Target, a CHC2-type zinc finger domain-containing protein from [Eubacterium] siraeum (possibly one domain of it): MSFSKSKPSNYVTKEQIERARNVDMVEFLERTEGFSVKKSGNGYRCDVHDSLFITNDRKGWYWNSRDEGGNNAIAFCMKIYGQSFTEAVKSLCGDI

Starting nanobody: EVQLVESGGGLVQAGGSLRLSCVASGITSGLFSMAWYRQPPGNERDWVATIRLLRTEYADSVKGRFTVSRDNAKNTLYLQMNSLEPEDTATYYCWDPYRQIWGQGTLVTVSS

Predicted starting complex, target first:
């Protein structure tokens, strides 16, 4: 037996959250901000914002001059762009 | 699905102005970055301008004449083109760098 529910417009699925959580931060910054992000030590660093560091797994980030950091692109959208959690997830997944 | 639809193209005299729009449909949240490209007849697509959340950039050939802007409430990107020259004749496309999707294009013809 199956039962189908309408989802509210502000709802995100577990699949959407996982996809957003796994966004490659280097690729994300290059596509969205046009940052040149280069391998630097045990991670990556942005040329024009040298206080912005991306972790070696390409998921986490620290932006020391802004005193902000996070474990994924969702956190970046929320802290740097001021998006809500739902907004960030939907934007990162391409509104799937 | 997200779709990009440009409009506002047409025939304009040199020295004139035109405003292009690009409407993004299927978006449930804001856009990250959006760009304008143009393809002159028989040539490759050339970058024109990119509006990002943290900065805006222009090709040297259009600086001071073109202005990109957006209305996030309407999910619409604009290109204001002033002091148009015959060399600005092209099909103009909007581009979403994150989603890597193109619009269909709108033709601008600048007559001398």
């Amino acid at each position: 037996m199956s039962f189908s529910k309408s989802k509210p417009s502000n709802y995100v699925t577990k699949e959407q959250i996982e996809r957003a959580r796994n966004v490659d931060m280097v690729e994300f910054l290059e596509r969205t901000e046009g940052f040149s992000v280069k391998k630097s030590g045990n991670g990556y660093r942005c040329d024009v914002h040298d206080s912005l560091f991306i972790t070696n797994d390409r998921k986490g980030w620290y932006w020391n001059s802004r005193d902000e950091g996070g474990n994924n692109a969702i956190a970046f959208c929320m802290k740097i762009y001021g998006q809500s959690f739902t907004e960030a997830v939907k934007s990162l997944c391409g509104d799937i | 699905e997200v779709q990009l639809v440009e409009s506002g193209g047409g025939l304009v005299q040199a020295g004139g102005s035109l405003r292009l729009s690009c409407v993004a449909s299927g978006i449930t949240s804001g856009l990250f970055s959006m760009a304008w490209y143009r393809q002159p007849p028989g040539n490759e697509r050339d970058w024109v301008a990119t509006i990002r959340l943290l900065r805006t950039e222009y090709a040297d050939s259009v600086k001071g004449r073109f202005t990109v802007s957006r209305d996030n409430a309407k999910n619409t990107l604009y290109l204001q083109m002033n002091s148009l020259e015959p060399e600005d004749t092209a099909t103009y496309y909007c581009w979403d760098p994150y989603r890597q999707i193109w619009g269909q294009g709108t033709l601008v013809t600048v007559s001398s």

The site is largely helical. The binder's CDR1 lies along target Glu87 to Asp95 and reaches toward Phe28 and Tyr81, CDR2 sits around target Glu33 and the following loop, and CDR3 spans target Arg31, Leu92 and Asp95. Residues are numbered sequentially along each chain, without an antibody numbering scheme. All structures and binding outcomes here are computed, and none comes from a measurement.

## Mutant 1: G26F/F32K/S33Y

G26F/F32K/S33Y is predicted to diminish binding greatly relative to the starting design, the first parent sequence. Binder Phe32 originally sits among target Phe28, Thr32, Cys77, Tyr81, Ser91 and Leu92, while binder Ser33 hydrogen-bonds to the target's Thr32 backbone. The mutant cannot be placed reliably. A charge in that largely hydrophobic pocket is a plausible cause, though no swap is tested alone.

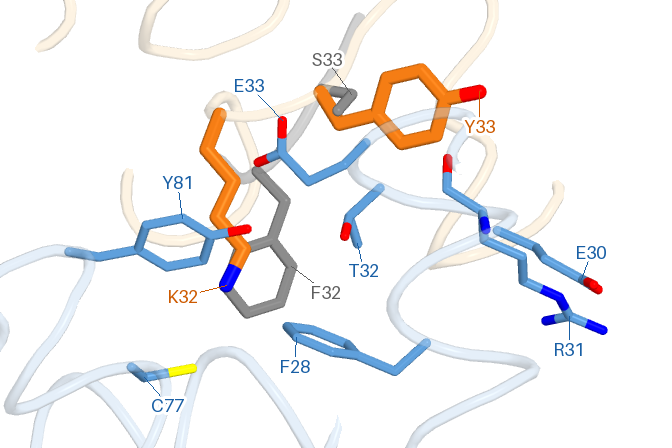
F32K/S33Y laid onto the parent pose, with old side chains gray, new ones orange, and target residues including Phe28, Thr32 and Tyr81 blue. Dashes in these pictures mark polar contacts in a single prediction; only those that persist from model to model count as bonds in the text.

## Mutant 2: G30H/Q100E

With G30H/Q100E, predicted binding is essentially unchanged, and the parent sequence stays. Binder His30 keeps the backbone hydrogen bond to target Ser91 and adds contact with Gln83, while binder Glu100 turns a hydrogen bond with target Arg31 into a salt bridge. CDR2 loses contacts at target Glu33 and Phe35, which may offset these gains.

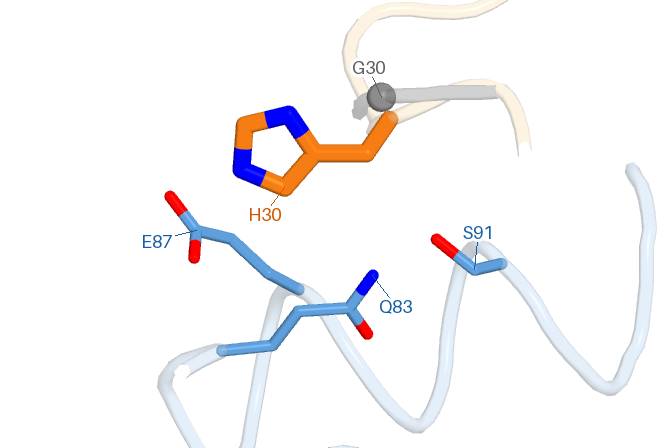
G30H beside target Gln83, Glu87 and Ser91.

## Mutant 3: R52K

R52K is strongly disfavored by the calculation. Binder Arg52 hydrogen-bonds to the backbone of target Thr32 and Glu33, and with lysine no dependable pose emerges. The charge is conserved, so the likely requirement is arginine's guanidinium group, which can donate to several carbonyls at once.

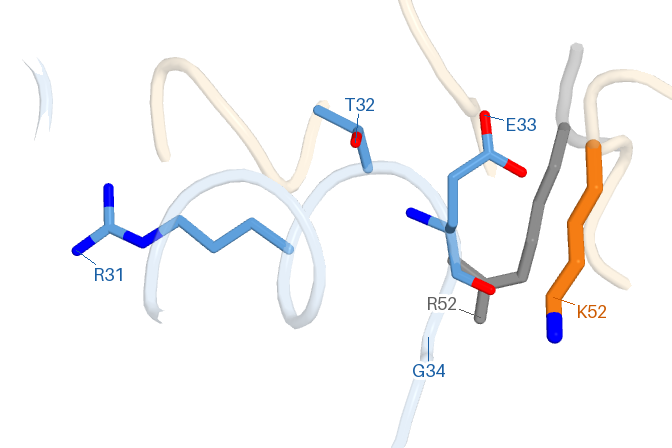
R52K laid onto the parent pose, near target Arg31 through Gly34.

## Mutant 4: G30H/P97M

The predicted effect of G30H/P97M is negative, and the pose becomes uncertain. Binder His30 is tolerated in mutant 2, which casts suspicion on P97M. Binder Pro97 only grazes target Arg31, so contacts explain little; its ring may instead help shape CDR3.

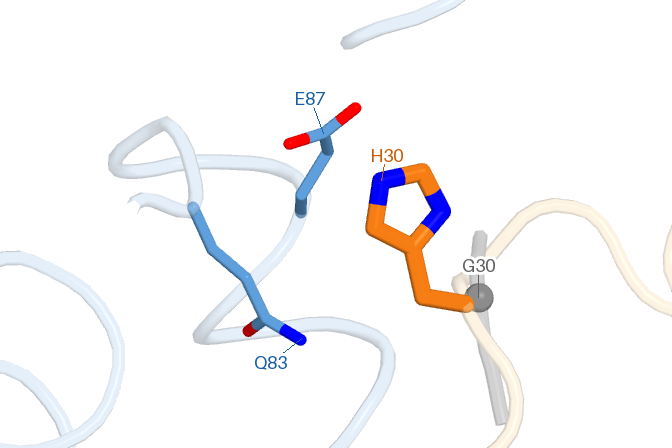
G30H with target Gln83 and Glu87.

## Mutant 5: S29E/S33K/L53I

S29E/S33K/L53I is expected to be a much weaker binder, with no trustworthy placement. In the parent sequence, Ser29 touches target Glu87, Ser33 lies against target Thr32, and Leu53 meets target Tyr81. Repulsion between glutamates or crowding by the long lysine could be responsible.

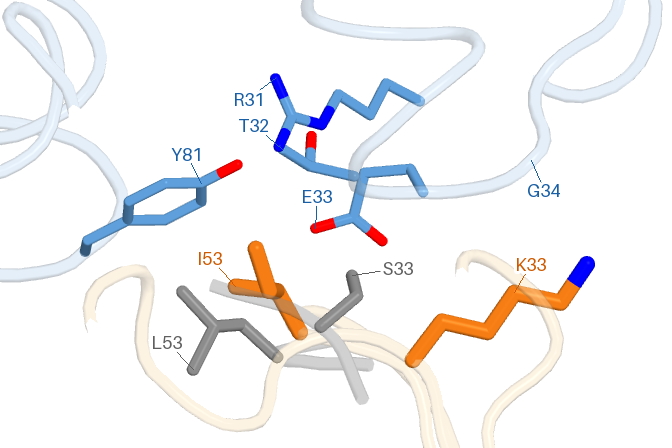
L53I and S33K near target Thr32, Glu33 and Tyr81.

## Mutant 6: F32P/R55K/Q100D

Predicted binding is sharply reduced by F32P/R55K/Q100D, and the model finds no convincing complex. Proline removes the aromatic ring from the target pocket and constrains the CDR1 backbone. The other swaps shorten side chains that hydrogen-bond to target Glu33, Gly34 and Arg31, so any of them may contribute.

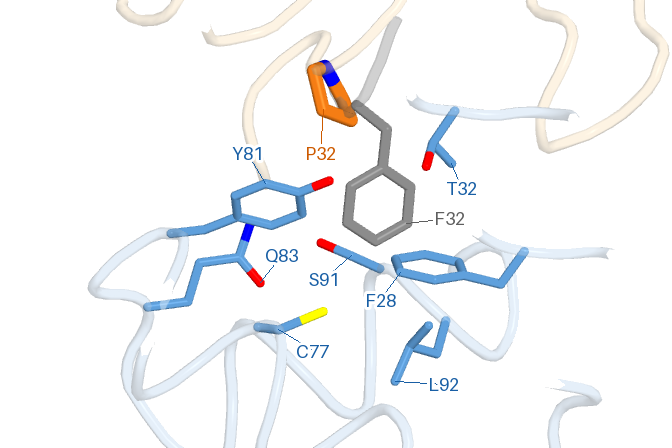
F32P laid onto the parent pose, among target Phe28, Cys77, Tyr81 and Leu92.

## Mutant 7: S29Y

S29Y is predicted to boost binding greatly and becomes the parent sequence. Binder Ser29 touches target Glu87 and hydrogen-bonds to Ser91, whereas tyrosine lies across target Lys90, Ser91 and Gly94. A broad ring probably covers this helix end better than a small hydroxyl. Binder Arg55 also gains a salt bridge to target Glu33, and binder Arg99 a hydrogen bond to the target's Ser91 backbone.

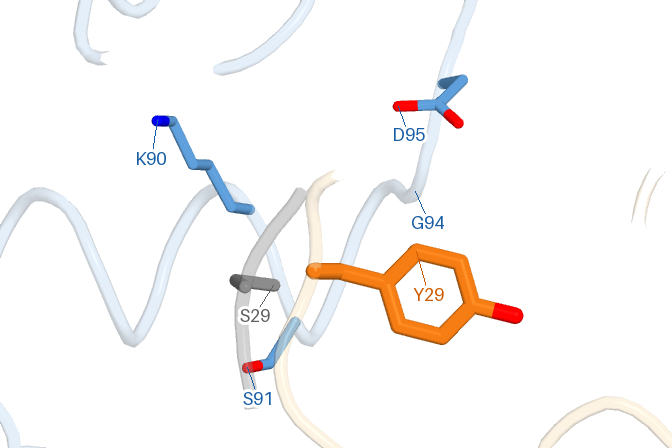
S29Y near target Lys90, Ser91 and Gly94, with the old binder laid onto the new pose.

## Mutant 8: Y29F/L53I

Y29F/L53I is favored by the calculation, and both swaps carry forward. Binder Phe29 covers the same target residues as tyrosine, suggesting that the hydroxyl is dispensable, and binder Ile53 still meets target Tyr81. The salt bridge from binder Arg55 disappears, so the contacts do not account for the gain.

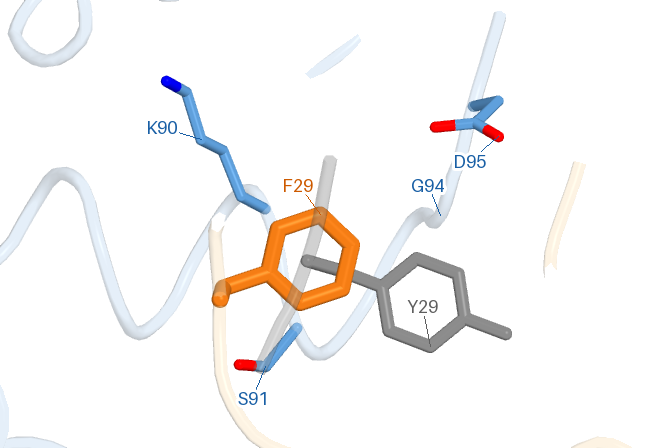
Y29F against target Lys90, Ser91, Gly94 and Asp95.

## Mutant 9: F29Y/G30Q/Y98N

For F29Y/G30Q/Y98N, the predicted effect is strongly negative. Binder Tyr98 rests against target Phe28, Thr32 and Leu92 and hydrogen-bonds to Arg31 and Leu92, whereas asparagine hardly reaches the surface. Binder Gln100 also lets go of target Arg31. The lost ring at binder position 98 is the likeliest cause, since the CDR1 swaps preserve most of their contacts.

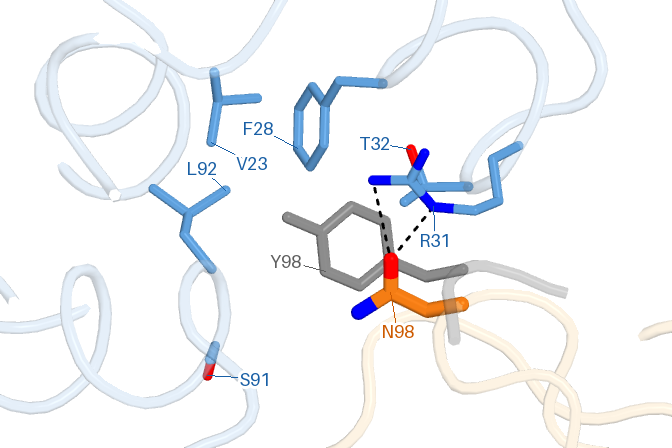
Y98N with target Phe28, Arg31, Thr32 and Leu92.

## Mutant 10: Y98S

Y98S alone is predicted to diminish binding severely, leaving no reliable pose. This isolates the importance of binder Tyr98. Serine retains a hydroxyl but is presumably too short to reach the target's Leu92 backbone or cover the hydrophobic surface beside it.

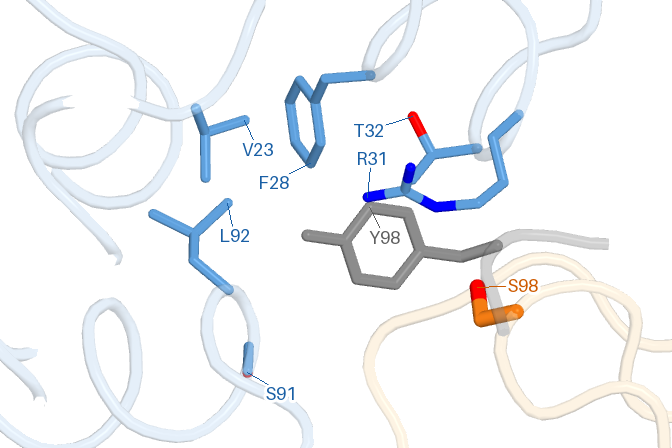
Y98S near target Phe28, Thr32 and Leu92.

## Mutant 11: F32W

The F32W mutant is expected to be a far weaker binder, and its placement is uncertain. Tryptophan is still aromatic and hydrophobic, so the target pocket lined by Phe28, Cys77, Tyr81 and Leu92 appears to select for size and shape too, with little room for a fused ring.

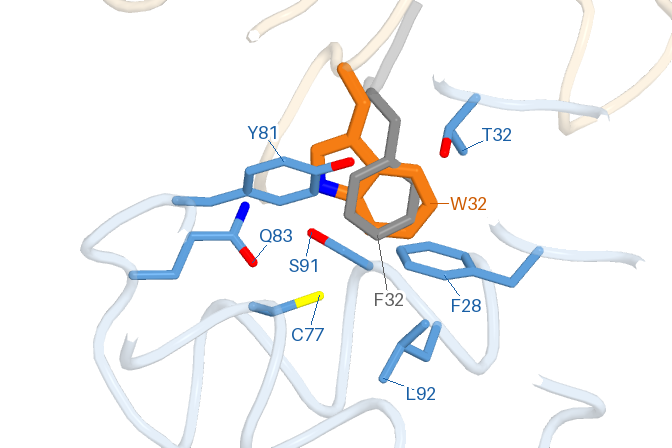
F32W among target Phe28, Cys77, Tyr81 and Leu92.

## Mutant 12: R99K

Predicted binding is reduced with R99K. Binder Arg99 hydrogen-bonds to the target's Ser91 backbone, while lysine only brushes Ser91, Gly94 and Ile96. Binder Phe29 and Leu54 also lose some packing, suggesting that the arginine helps seat the wider interface.

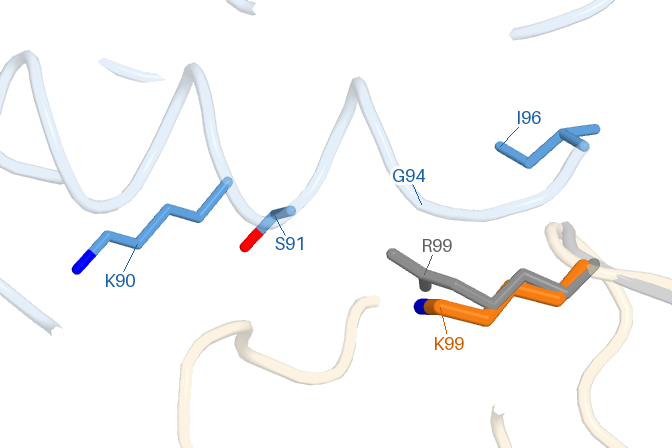
R99K beside target Ser91, Gly94 and Ile96.

## Mutant 13: F29A/L54I

The calculation heavily disfavors F29A/L54I. Binder Ala29 no longer reaches target Gly94. Binder Leu54 contacts target Glu33, Trp63, Ile80 and Tyr81, but isoleucine keeps only Trp63 and shifts toward Phe35 and His49. Binder Arg52 also loses its bond to target Thr32. Both the missing ring and the rearranged CDR2 may matter.

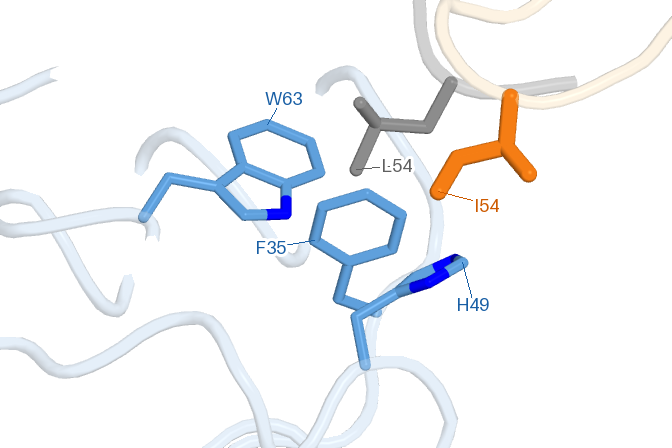
L54I near target Phe35, His49 and Trp63, with the old binder laid onto the new pose.

## Mutant 14: L54A/P97D

L54A/P97D has a large negative predicted effect and yields no credible pose. Alanine probably cannot span target Trp63, Ile80 and Tyr81 as leucine does. Replacing binder Pro97 may also loosen CDR3, and the two effects cannot be separated.

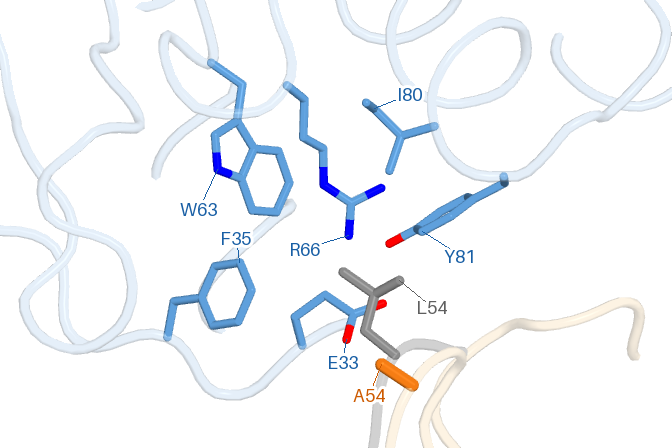
L54A laid onto the parent pose, near target Glu33, Trp63, Ile80 and Tyr81.

## Mutant 15: F29L/I53L/R55K

F29L/I53L/R55K is predicted to diminish binding markedly, with the complex left unresolved. Binder Leu53 is tolerated in earlier designs, so the likelier causes are the lost ring over target Lys90 to Gly94 and the lost arginine at target Glu33 and Phe35.

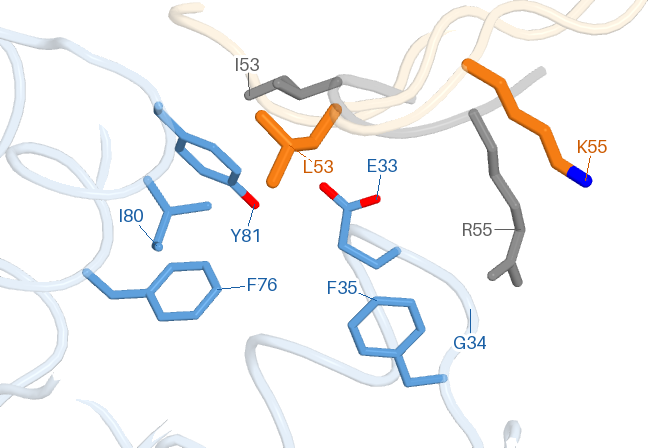
I53L/R55K with target Glu33, Phe35 and Tyr81.

## Mutant 16: F29Y/G30R/I53M

With F29Y/G30R/I53M, predicted binding is improved, and this becomes the parent sequence. Binder Tyr29 extends its packing to target Asp95, where binder Thr28 adds packing and a backbone hydrogen bond. Binder Arg30 and Met53 keep the existing contacts with target Ser91 and Tyr81, respectively. A closer CDR1 fit may explain the gain, but no single swap can be credited.

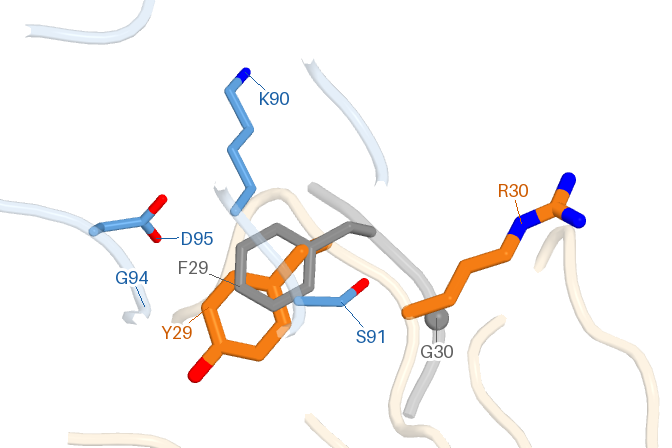
F29Y/G30R beside target Lys90, Ser91, Gly94 and Asp95.

## Mutant 17: Y29S/M53I/Q100E

Y29S/M53I/Q100E is expected to be a much weaker binder. Binder Ser29 hydrogen-bonds to the target's Ser91 backbone but gives up Gly94 and Asp95, and binder Thr28 loses packing too. A salt bridge from binder Glu100 to target Arg31 does not compensate. Read alongside mutant 7, this points to the missing ring.

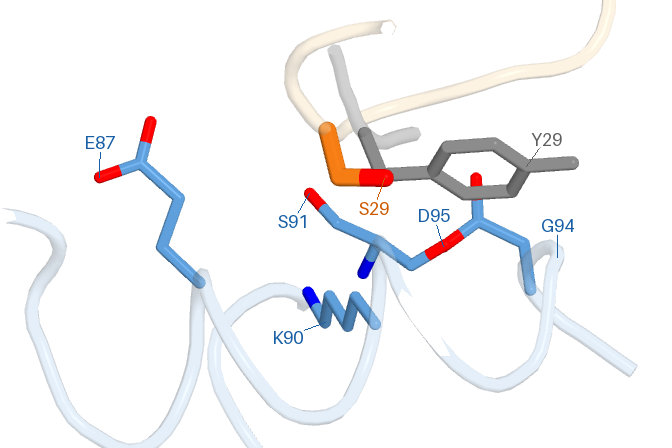
Y29S near target Lys90, Ser91, Gly94 and Asp95.

## Mutant 18: Y29F/M53P

Y29F/M53P leaves predicted binding about unchanged and is not carried forward. Binder Phe29 reproduces the tyrosine's packing, while binder Pro53 retains target Tyr81 and adds Glu33. Either ring seems to suit position 29, and position 53 appears to accept varied nonpolar shapes.

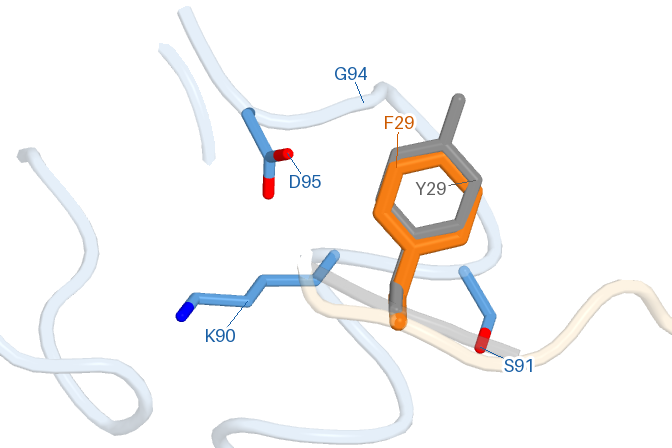
Y29F with target Lys90, Ser91, Gly94 and Asp95.

## Mutant 19: T28S/Y29K/Y98N

T28S/Y29K/Y98N is strongly disfavored by the calculation. Binder Ser28 has no stable contact, binder Lys29 loses target Ser91 and Asp95, and binder Asn98 touches only target Arg31. Binder Arg30 gains a salt bridge to target Glu87, but binder Arg30, Arg52 and Arg99 each lose a hydrogen bond. Removing both aromatic rings probably drives the decline.

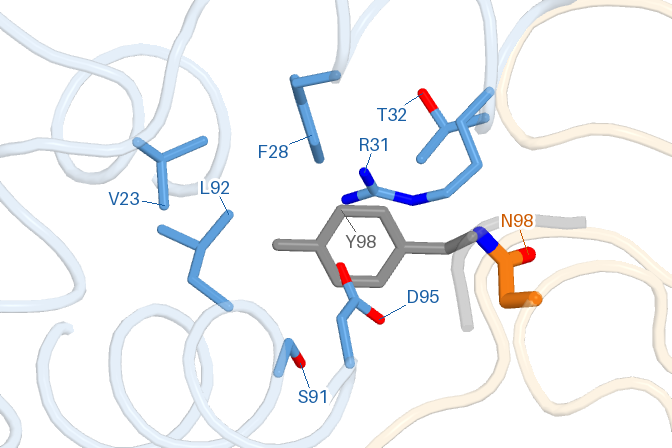
Y98N among target Phe28, Arg31, Thr32 and Leu92.

## Final design and target preferences

Mutant 16 is the best overall, differing from the start by S29Y/G30R/L53M. It is expected to be a far stronger binder than the starting nanobody, and its interface is modelled with confidence.

Final sequence: EVQLVESGGGLVQAGGSLRLSCVASGITYRLFSMAWYRQPPGNERDWVATIRMLRTEYADSVKGRFTVSRDNAKNTLYLQMNSLEPEDTATYYCWDPYRQIWGQGTLVTVSS

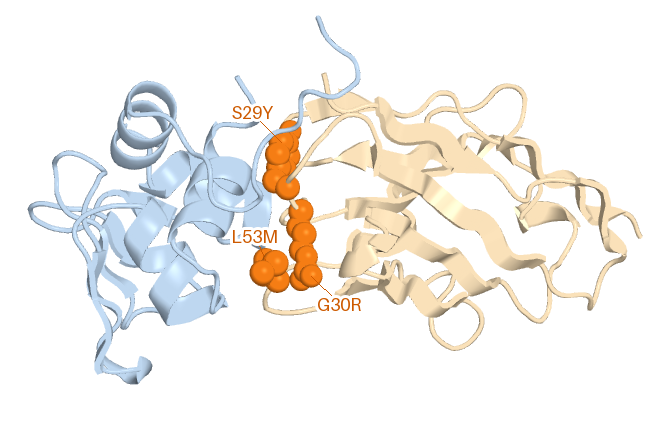
The final complex, with the target pale blue, the binder pale orange, and the S29Y/G30R/L53M side chains as orange spheres.

The predictions favor an aromatic core, with binder Phe32 and Tyr98 covering the surface around target Phe28, Thr32 and Leu92. The clearest gain comes from a ring at binder position 29, tyrosine or phenylalanine, over target Lys90 to Asp95. Binder Arg52 and Arg99 supply hydrogen bonds to the target backbone, and lysine is a poor substitute at either position.

Binder Thr28, Ser33, Leu54, Arg55 and Pro97 look worth keeping, although they are changed only in combination. There is more freedom at binder position 53, among nonpolar residues facing target Tyr81, and at binder position 30, which bonds through its backbone. The calculations argue against enlarging binder Phe32, removing any of the three rings, or counting on a new salt bridge to replace lost packing.